# Reading edits to a minibinder against LYR motif-containing protein 2

The target was LYR motif-containing protein 2, from Mollusca.

Target sequence: MSRRLPKNVMTLERFMLRAEVLKLYKQMLRLVRKIPDQNQRQQLQNFIRQDFELNKSIEDEQAIRMNLMRGKNSMKELERTVNLAQ

Starting binder: SFIEALRSLLEKAIEYRKSGGANSKEEREAIDKIISIARVILESDDIDEDDEEMVADLMEIFAAFADDD

Structure prediction before any mutation:
């Protein structure tokens, strides 16, 4: 019965997608901090931040879902990079 | 402080979820998402304006759910 959201908030589904995007971004930054080489770490942090800045303005739900899939694939590649730097 | 407010939000959201306050599947999923992202932000080393905006939205959404039945 009571399923209303504040009017100045996007639809609940859109909000949940934006939260997933920010969560992925934060998780990627956390993983990058494990990289011991300072130059490589800094370059990856800057790239991840720039990619997030570009994506956070996207309003199309399908585009957001596609970018989440790419981000999850990028996360897998980042995990491999971090593991190899051991 | 921001961190204290975020910890308070997380604690309230967990208690609300455990107490059965979320009555619909959609509400339960939203509260679970609030809990998940709040934890990720708390664990991050770099908190910025995007985090602050997200937390403000989380607080507003949670208050809307918690003030309803």
């Amino acid at each position: 019965m009571s399923r209303r959201l504040p009017k100045n908030v996007m639809t609940l589904e859109r909000f949940m997608l934006r939260a997933e995007v920010l969560k992925l971004y934060k998780q990627m930054l956390r993983l990058v901090r494990k990289i011991p080489d300072q130059n490589q770490r800094q370059q990856l942090q800057n790239f991840i931040r720039q990619d997030f800045e570009l994506n956070k303005s996207i309003e199309d739900e399908q585009a957001i879902r596609m970018n989440l899939m790419r981000g999850k694939n990028s996360m897998k590649e980042l995990e491999r990079t971090v593991n190899l730097a051991q | 402080s921001f961190i204290e407010a975020l910890r308070s939000l997380l604690e309230k959201a967990i208690e609300y979820r455990k107490s059965g306050g979320a009555n619909s599947k959609e509400e339960r999923e939203a509260i679970d998402k609030i809990i998940s992202i709040a934890r990720v932000i708390l664990e991050s080393d770099d908190i910025d304006e995007d985090d602050e905006e997200m937390v403000a939205d989380l607080m507003e959404i949670f208050a809307a759910f918690a003030d309803d039945d």

None of these binders was made or tested, and all structures and binding effects are predictions.

## Mutant 1

Four edits, K to G at position 33, V to E at 40, D to L at 51 and M to L at 54, yielded a binder predicted to be looser than the starting design. Binder K33 had lain against target M16, A19 and E20, forming a salt bridge with the last; glycine only grazed M16. L51 gave up a salt bridge to target K26, and L54 no longer reached target R18. Although E40 paired with target K23, the binder shifted and its I37 left target L22 and K23. The losses probably outweighed the gains.

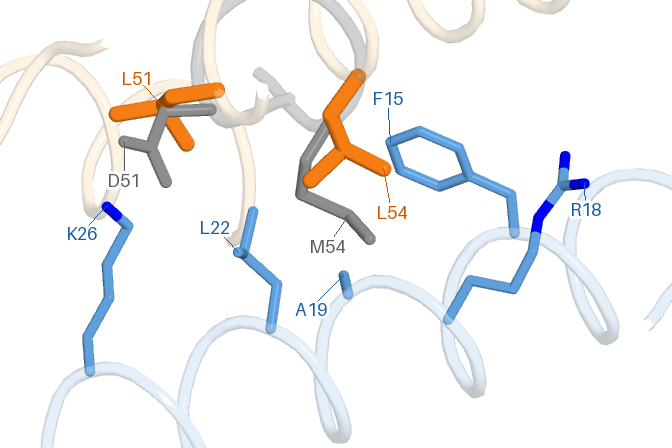
M to L at 54 and D to L at 51 near target F15, R18, A19, L22 and K26, with old side chains gray, new ones orange and target residues blue. Each close-up shows one of several predicted models, with close polar atoms joined by dashes; only those that persist from model to model count as bonds in the text.

## Mutant 2

Once E to K at position 26 was introduced, predicted binding became neither tighter nor weaker. This helix 2 glutamate had only brushed target L12, whereas lysine formed a salt bridge with target E13. Exposed charge pairs compete with water, which may explain the lack of benefit. The starting design remained the current lead.

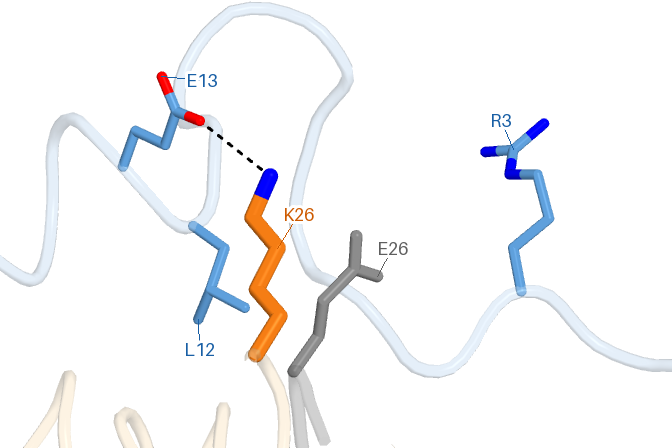
E to K at 26, with target R3, L12 and E13.

## Mutant 3

The mutant with D to V at position 45 and D to R at 50 was predicted to be much the weaker binder. It could not be placed reliably on the target. Binder D45, in the loop, had paired with target R33, and D50, in helix 3, with target K56. Neither replacement could supply the negative charge those partners suit, a likely cause.

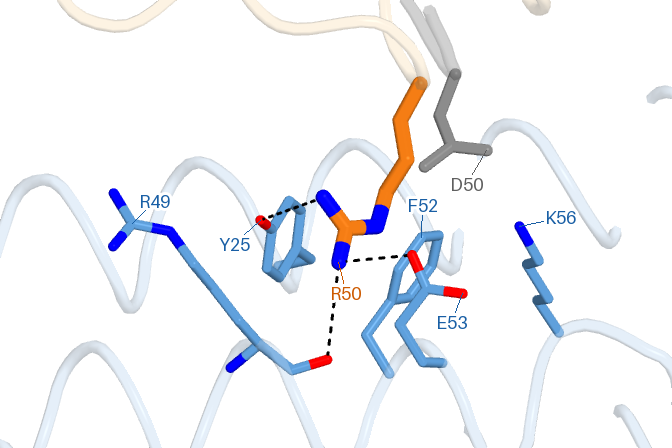
D to R at 50, with target Y25, R49, F52, E53 and K56.

## Mutant 4

The predicted effect of I to V at position 61 was an improvement, and this mutant became the current lead. In helix 3, isoleucine had touched target V9 and F15; the smaller valine touched L5 and F15. It may have fitted this hydrophobic patch more comfortably, but the contacts did not clearly explain the gain, especially as binder D46 lost its salt bridge to target R33.

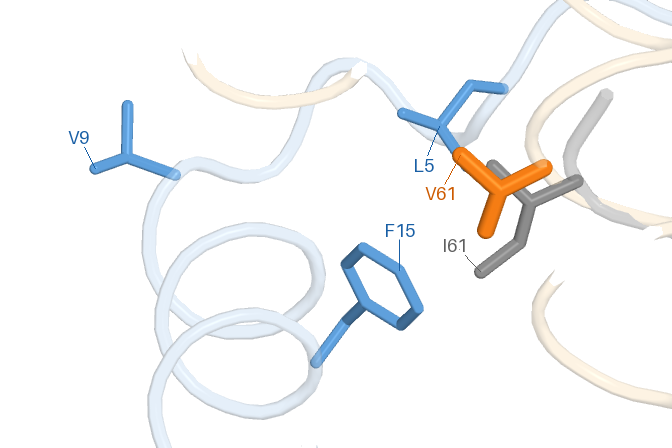
I to V at 61, with target L5, V9 and F15.

## Mutant 5

I'd call V to A at position 40 a heavy loser for predicted binding. Valine in helix 2 had rested against target K23 and K26, whose long side chains offer hydrocarbon surface. With alanine, no dependable binding arrangement emerged, suggesting that this lead, with its particular neighboring residues, needed the extra bulk.

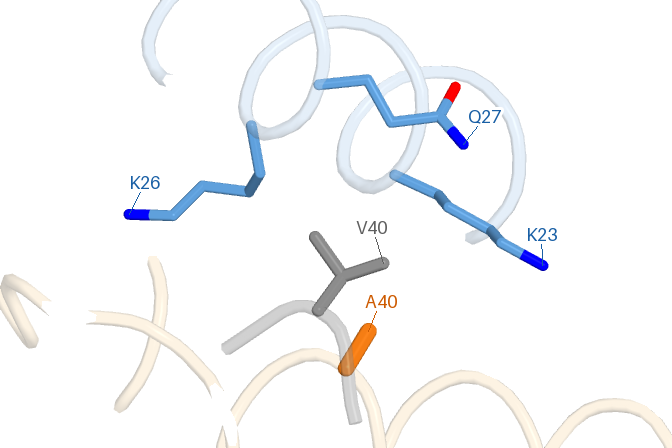
V to A at 40, with target K23, K26 and Q27.

## Mutant 6

E to H at position 26, E to A at 43, D to F at 46 and D to E at 68 together yielded a far looser binder in the prediction. A43 lost the salt bridge to target R30, and H26 only skimmed target L12 and E13. Binder D57 also lost its pairing with target R18. F46 kept a backbone hydrogen bond to target K26 and added contact with K26 and L29, while E68 stayed against target R4. The added nonpolar contact apparently did not offset the lost charge pairs.

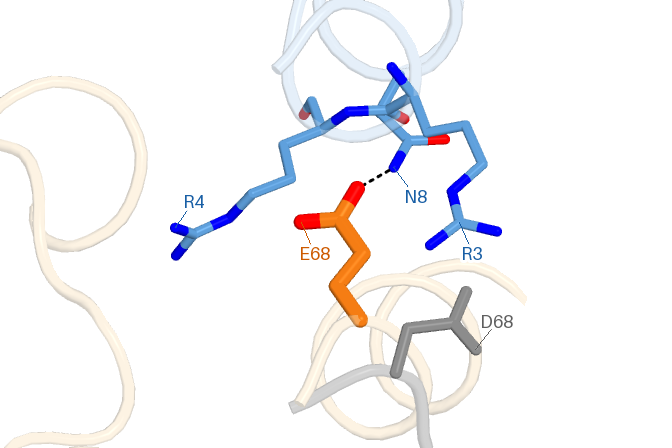
D to E at 68, with the old binder laid onto the new pose, near target R3, R4 and N8.

## Mutant 7

With E to A at position 26, D to Q at 45, D to A at 46 and F to Y at 65, the modelled binder became weaker. Q45 still touched target R33 but, being neutral, made no salt bridge. A26 and Y65 had only glancing contact where their predecessors had sat against target L12 and L5, respectively. A46 preserved the backbone hydrogen bond to target K26. Several small losses may have added up.

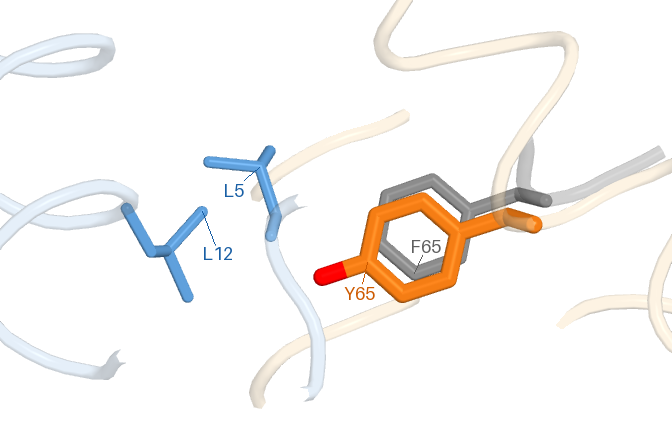
F to Y at 65, with target L5 and L12.

## Mutant 8

Built from the current lead, the mutant with D to Y at position 46 and L to Y at 58 was expected to bind far more weakly. Its placement was uncertain. Binder D46 had hydrogen-bonded to target K26, and L58 had lain against target F15. Two bulky rings may have crowded the interface, though their effects could not be separated.

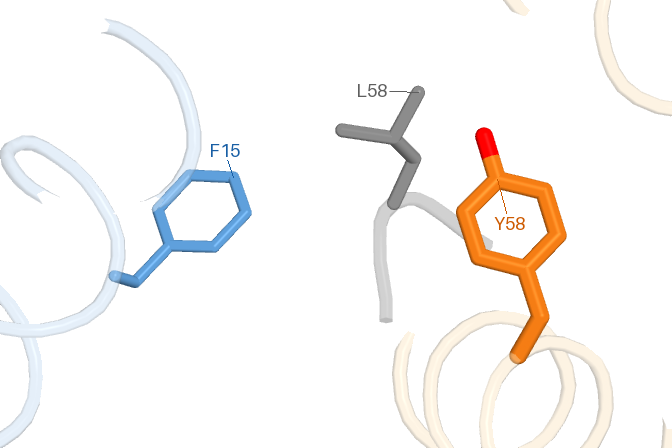
L to Y at 58, with the mutant laid onto the earlier design's pose, near target F15.

## Mutant 9

The computed effect of E to D at position 43 was neutral, and the current lead stayed. The shorter acid exchanged a salt bridge with target R30 for a backbone hydrogen bond to the same residue. That particular salt bridge therefore seemed replaceable.

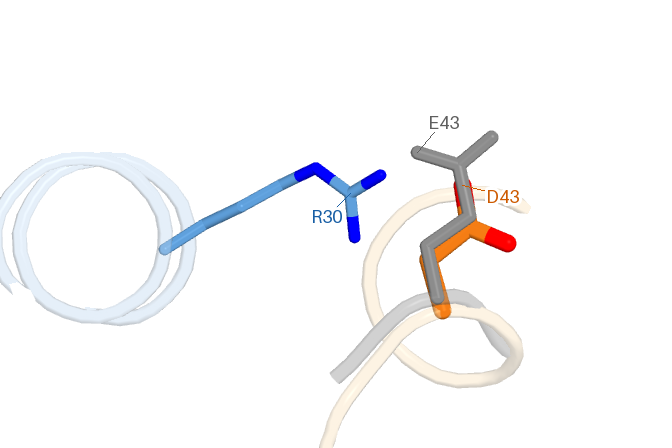
E to D at 43, with target R30.

## Mutant 10

I'd call I to V at position 37, combined with V to A at 40, a winner for predicted binding; it became the current lead. Position 37 moved from target L22 and K23 to A19 and K23, A40 only brushed target K23 and K26, and binder I41 took up contact with L22. Alanine at 40 had fared badly alone in mutant 5, so V37 made the difference in that setting. Trimming both side chains perhaps let helix 2 settle differently.

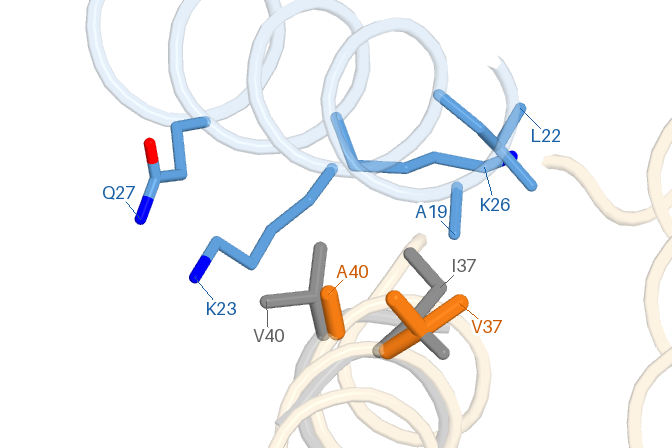
I to V at 37 and V to A at 40, with target A19, L22, K23, K26 and Q27.

## Mutant 11

D to N at position 46 and D to Q at 50 yielded a looser predicted binder. N46 retained the backbone hydrogen bond to target K26. Q50 still lay against target F52 and K56 and removed a like-charge encounter with E53, but gave up the salt bridge to K56. Binder S36 also lost its hydrogen bond to target K23. Relieving the repulsion was apparently not worth these losses.

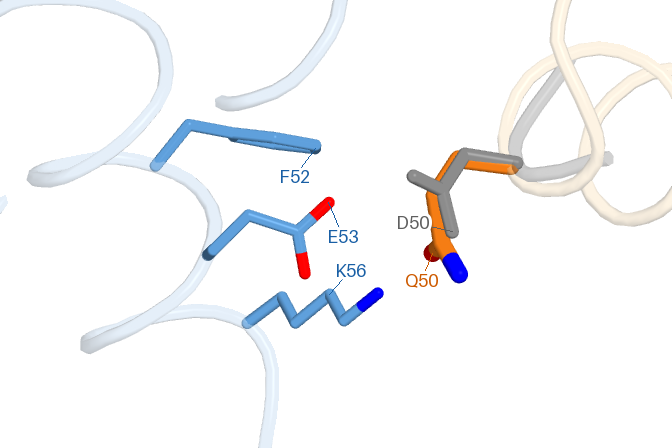
D to Q at 50, with target F52, E53 and K56.

## Mutant 12

Once A to F at position 40 and V to G at 61 were introduced, the binder was predicted to become much weaker. No credible complex was found. Phenylalanine may have been too large beside target K23 and K26, while glycine removed the side chain that met target L5 and F15 and could have destabilized helix 3.

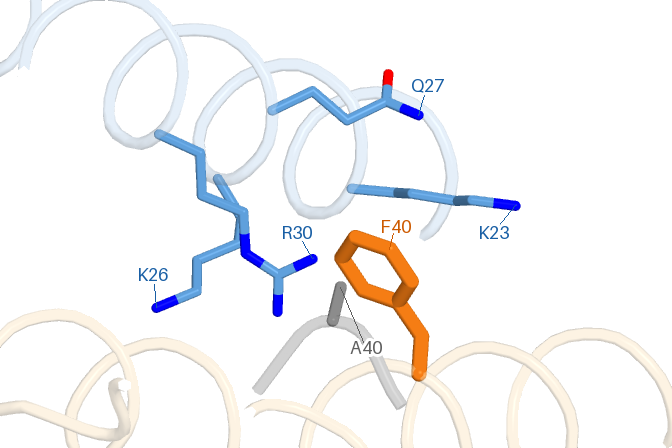
A to F at 40, with target K23, K26, Q27 and R30.

## Mutant 13

The mutant with A to G at position 40, E to R at 43, D to N at 45 and E to V at 60 was by far the weaker binder in the model. The binder shifted, and none of the four new residues held a consistent target contact; position 60 had lacked one already. The salt bridges to target R30 and R33 vanished. Replacing two acids with an arginine and an amide probably made a poor match for this positive patch.

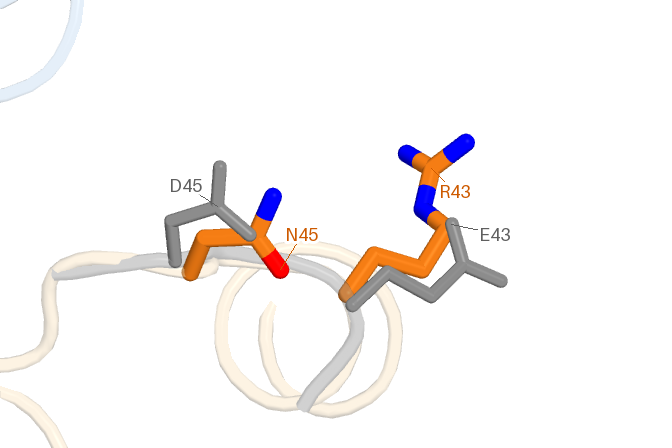
E to R at 43 and D to N at 45, with the old binder laid onto the new pose and no target residue close enough to draw.

## Mutant 14

The predicted effect of D to K at position 51 and D to R at 57 was a large reduction, with no trustworthy placement on the target. Binder D51 had paired with target K26, and D57 had touched target M10 and F15, near R18. Reversing both charges plausibly turned attraction into repulsion.

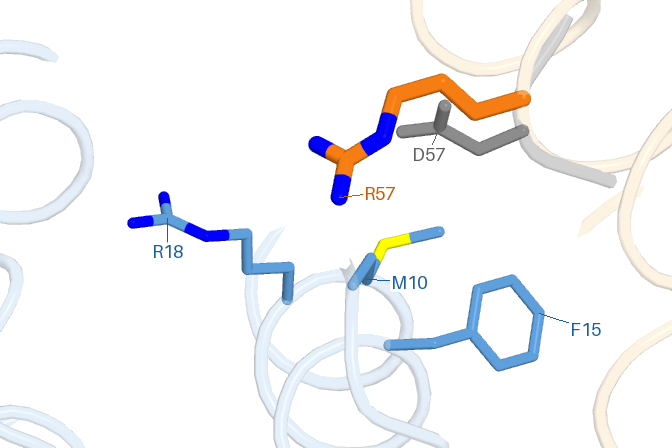
D to R at 57, with the mutant laid onto the earlier design's pose, near target M10, F15 and R18.

## Mutant 15

I'd call the combination of E to K at position 26, K to I at 33, D to E at 46 and E to A at 60 a predicted winner, and it became the current lead. Binder K26 touched target L12 and M16 and paired with E13. I33 gave up the salt bridge to target E20 but stayed against M16 and E20 and removed a positive charge near target K23. The longer E46 kept its backbone hydrogen bond and reached target R49 for a salt bridge. A60 stayed clear of the target. Better charge matching may have helped, but no single edit could be credited; lysine at 26 had earlier been neutral alone.

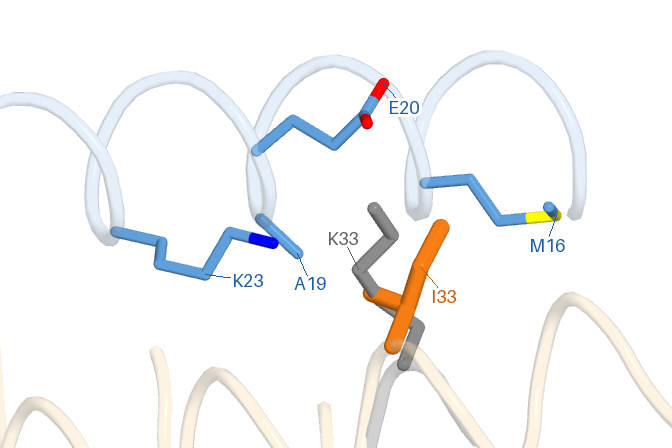
K to I at 33, with target M16, A19, E20 and K23.

## Mutant 16

A to I at position 30, I to A at 33, S to K at 36 and D to L at 45 yielded a binder expected to be far looser. Its position on the target was unresolved. Binder A30 and I33 had both met target M16, and exchanging their sizes may have spoiled that fit. K36 put a positive charge where serine had hydrogen-bonded to target K23, and L45 could not form a salt bridge with target R33.

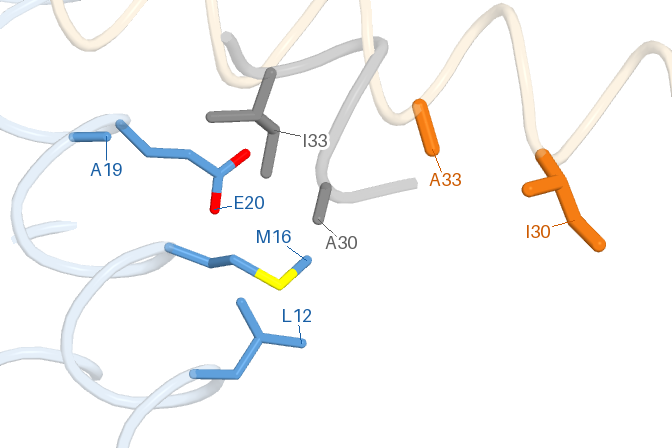
A to I at 30 and I to A at 33, with the mutant laid onto the earlier design's pose, near target L12, M16, A19 and E20.

## What the target wanted

The best design was mutant 15, which also carried the edits of mutants 4 and 10. It was predicted to bind far better than the start, with a confidently modelled interface.

Final binder: SFIEALRSLLEKAIEYRKSGGANSKKEREAIDIIISVARAILESDEIDEDDEEMVADLMAVFAAFADDD

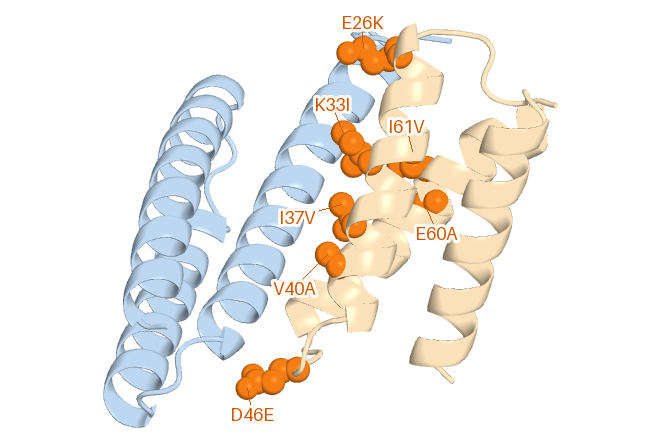
The final complex, with the target pale blue, the binder pale orange and side chains that differ from the start as orange spheres.

The predictions favored a closely fitted nonpolar face on binder helices 2 and 3. Binder I34, L58 and V61 met target F15; A30 and I33 met M16; and V37, I41 and M54 covered A19 and L22. Modest size suited positions 37, 40 and 61, but alanine at 40 was favored only alongside valine at 37.

They also favored acids facing the target's basic residues: binder D45 with R33, E46 with R49, D50 with K56, D51 with K26 and D57 with R18. Either acid served at 43, beside target R30. Binder S36 supplied a hydrogen bond to target K23, and binder K26 complemented target E13.

The predictions argued against neutralizing or reversing the acids at 45, 50 and 51, against glycine at 33, 40 or 61, and against new aromatic rings at 40, 46 or 58. Those edits all came in combinations, so each warning is an inference about the position.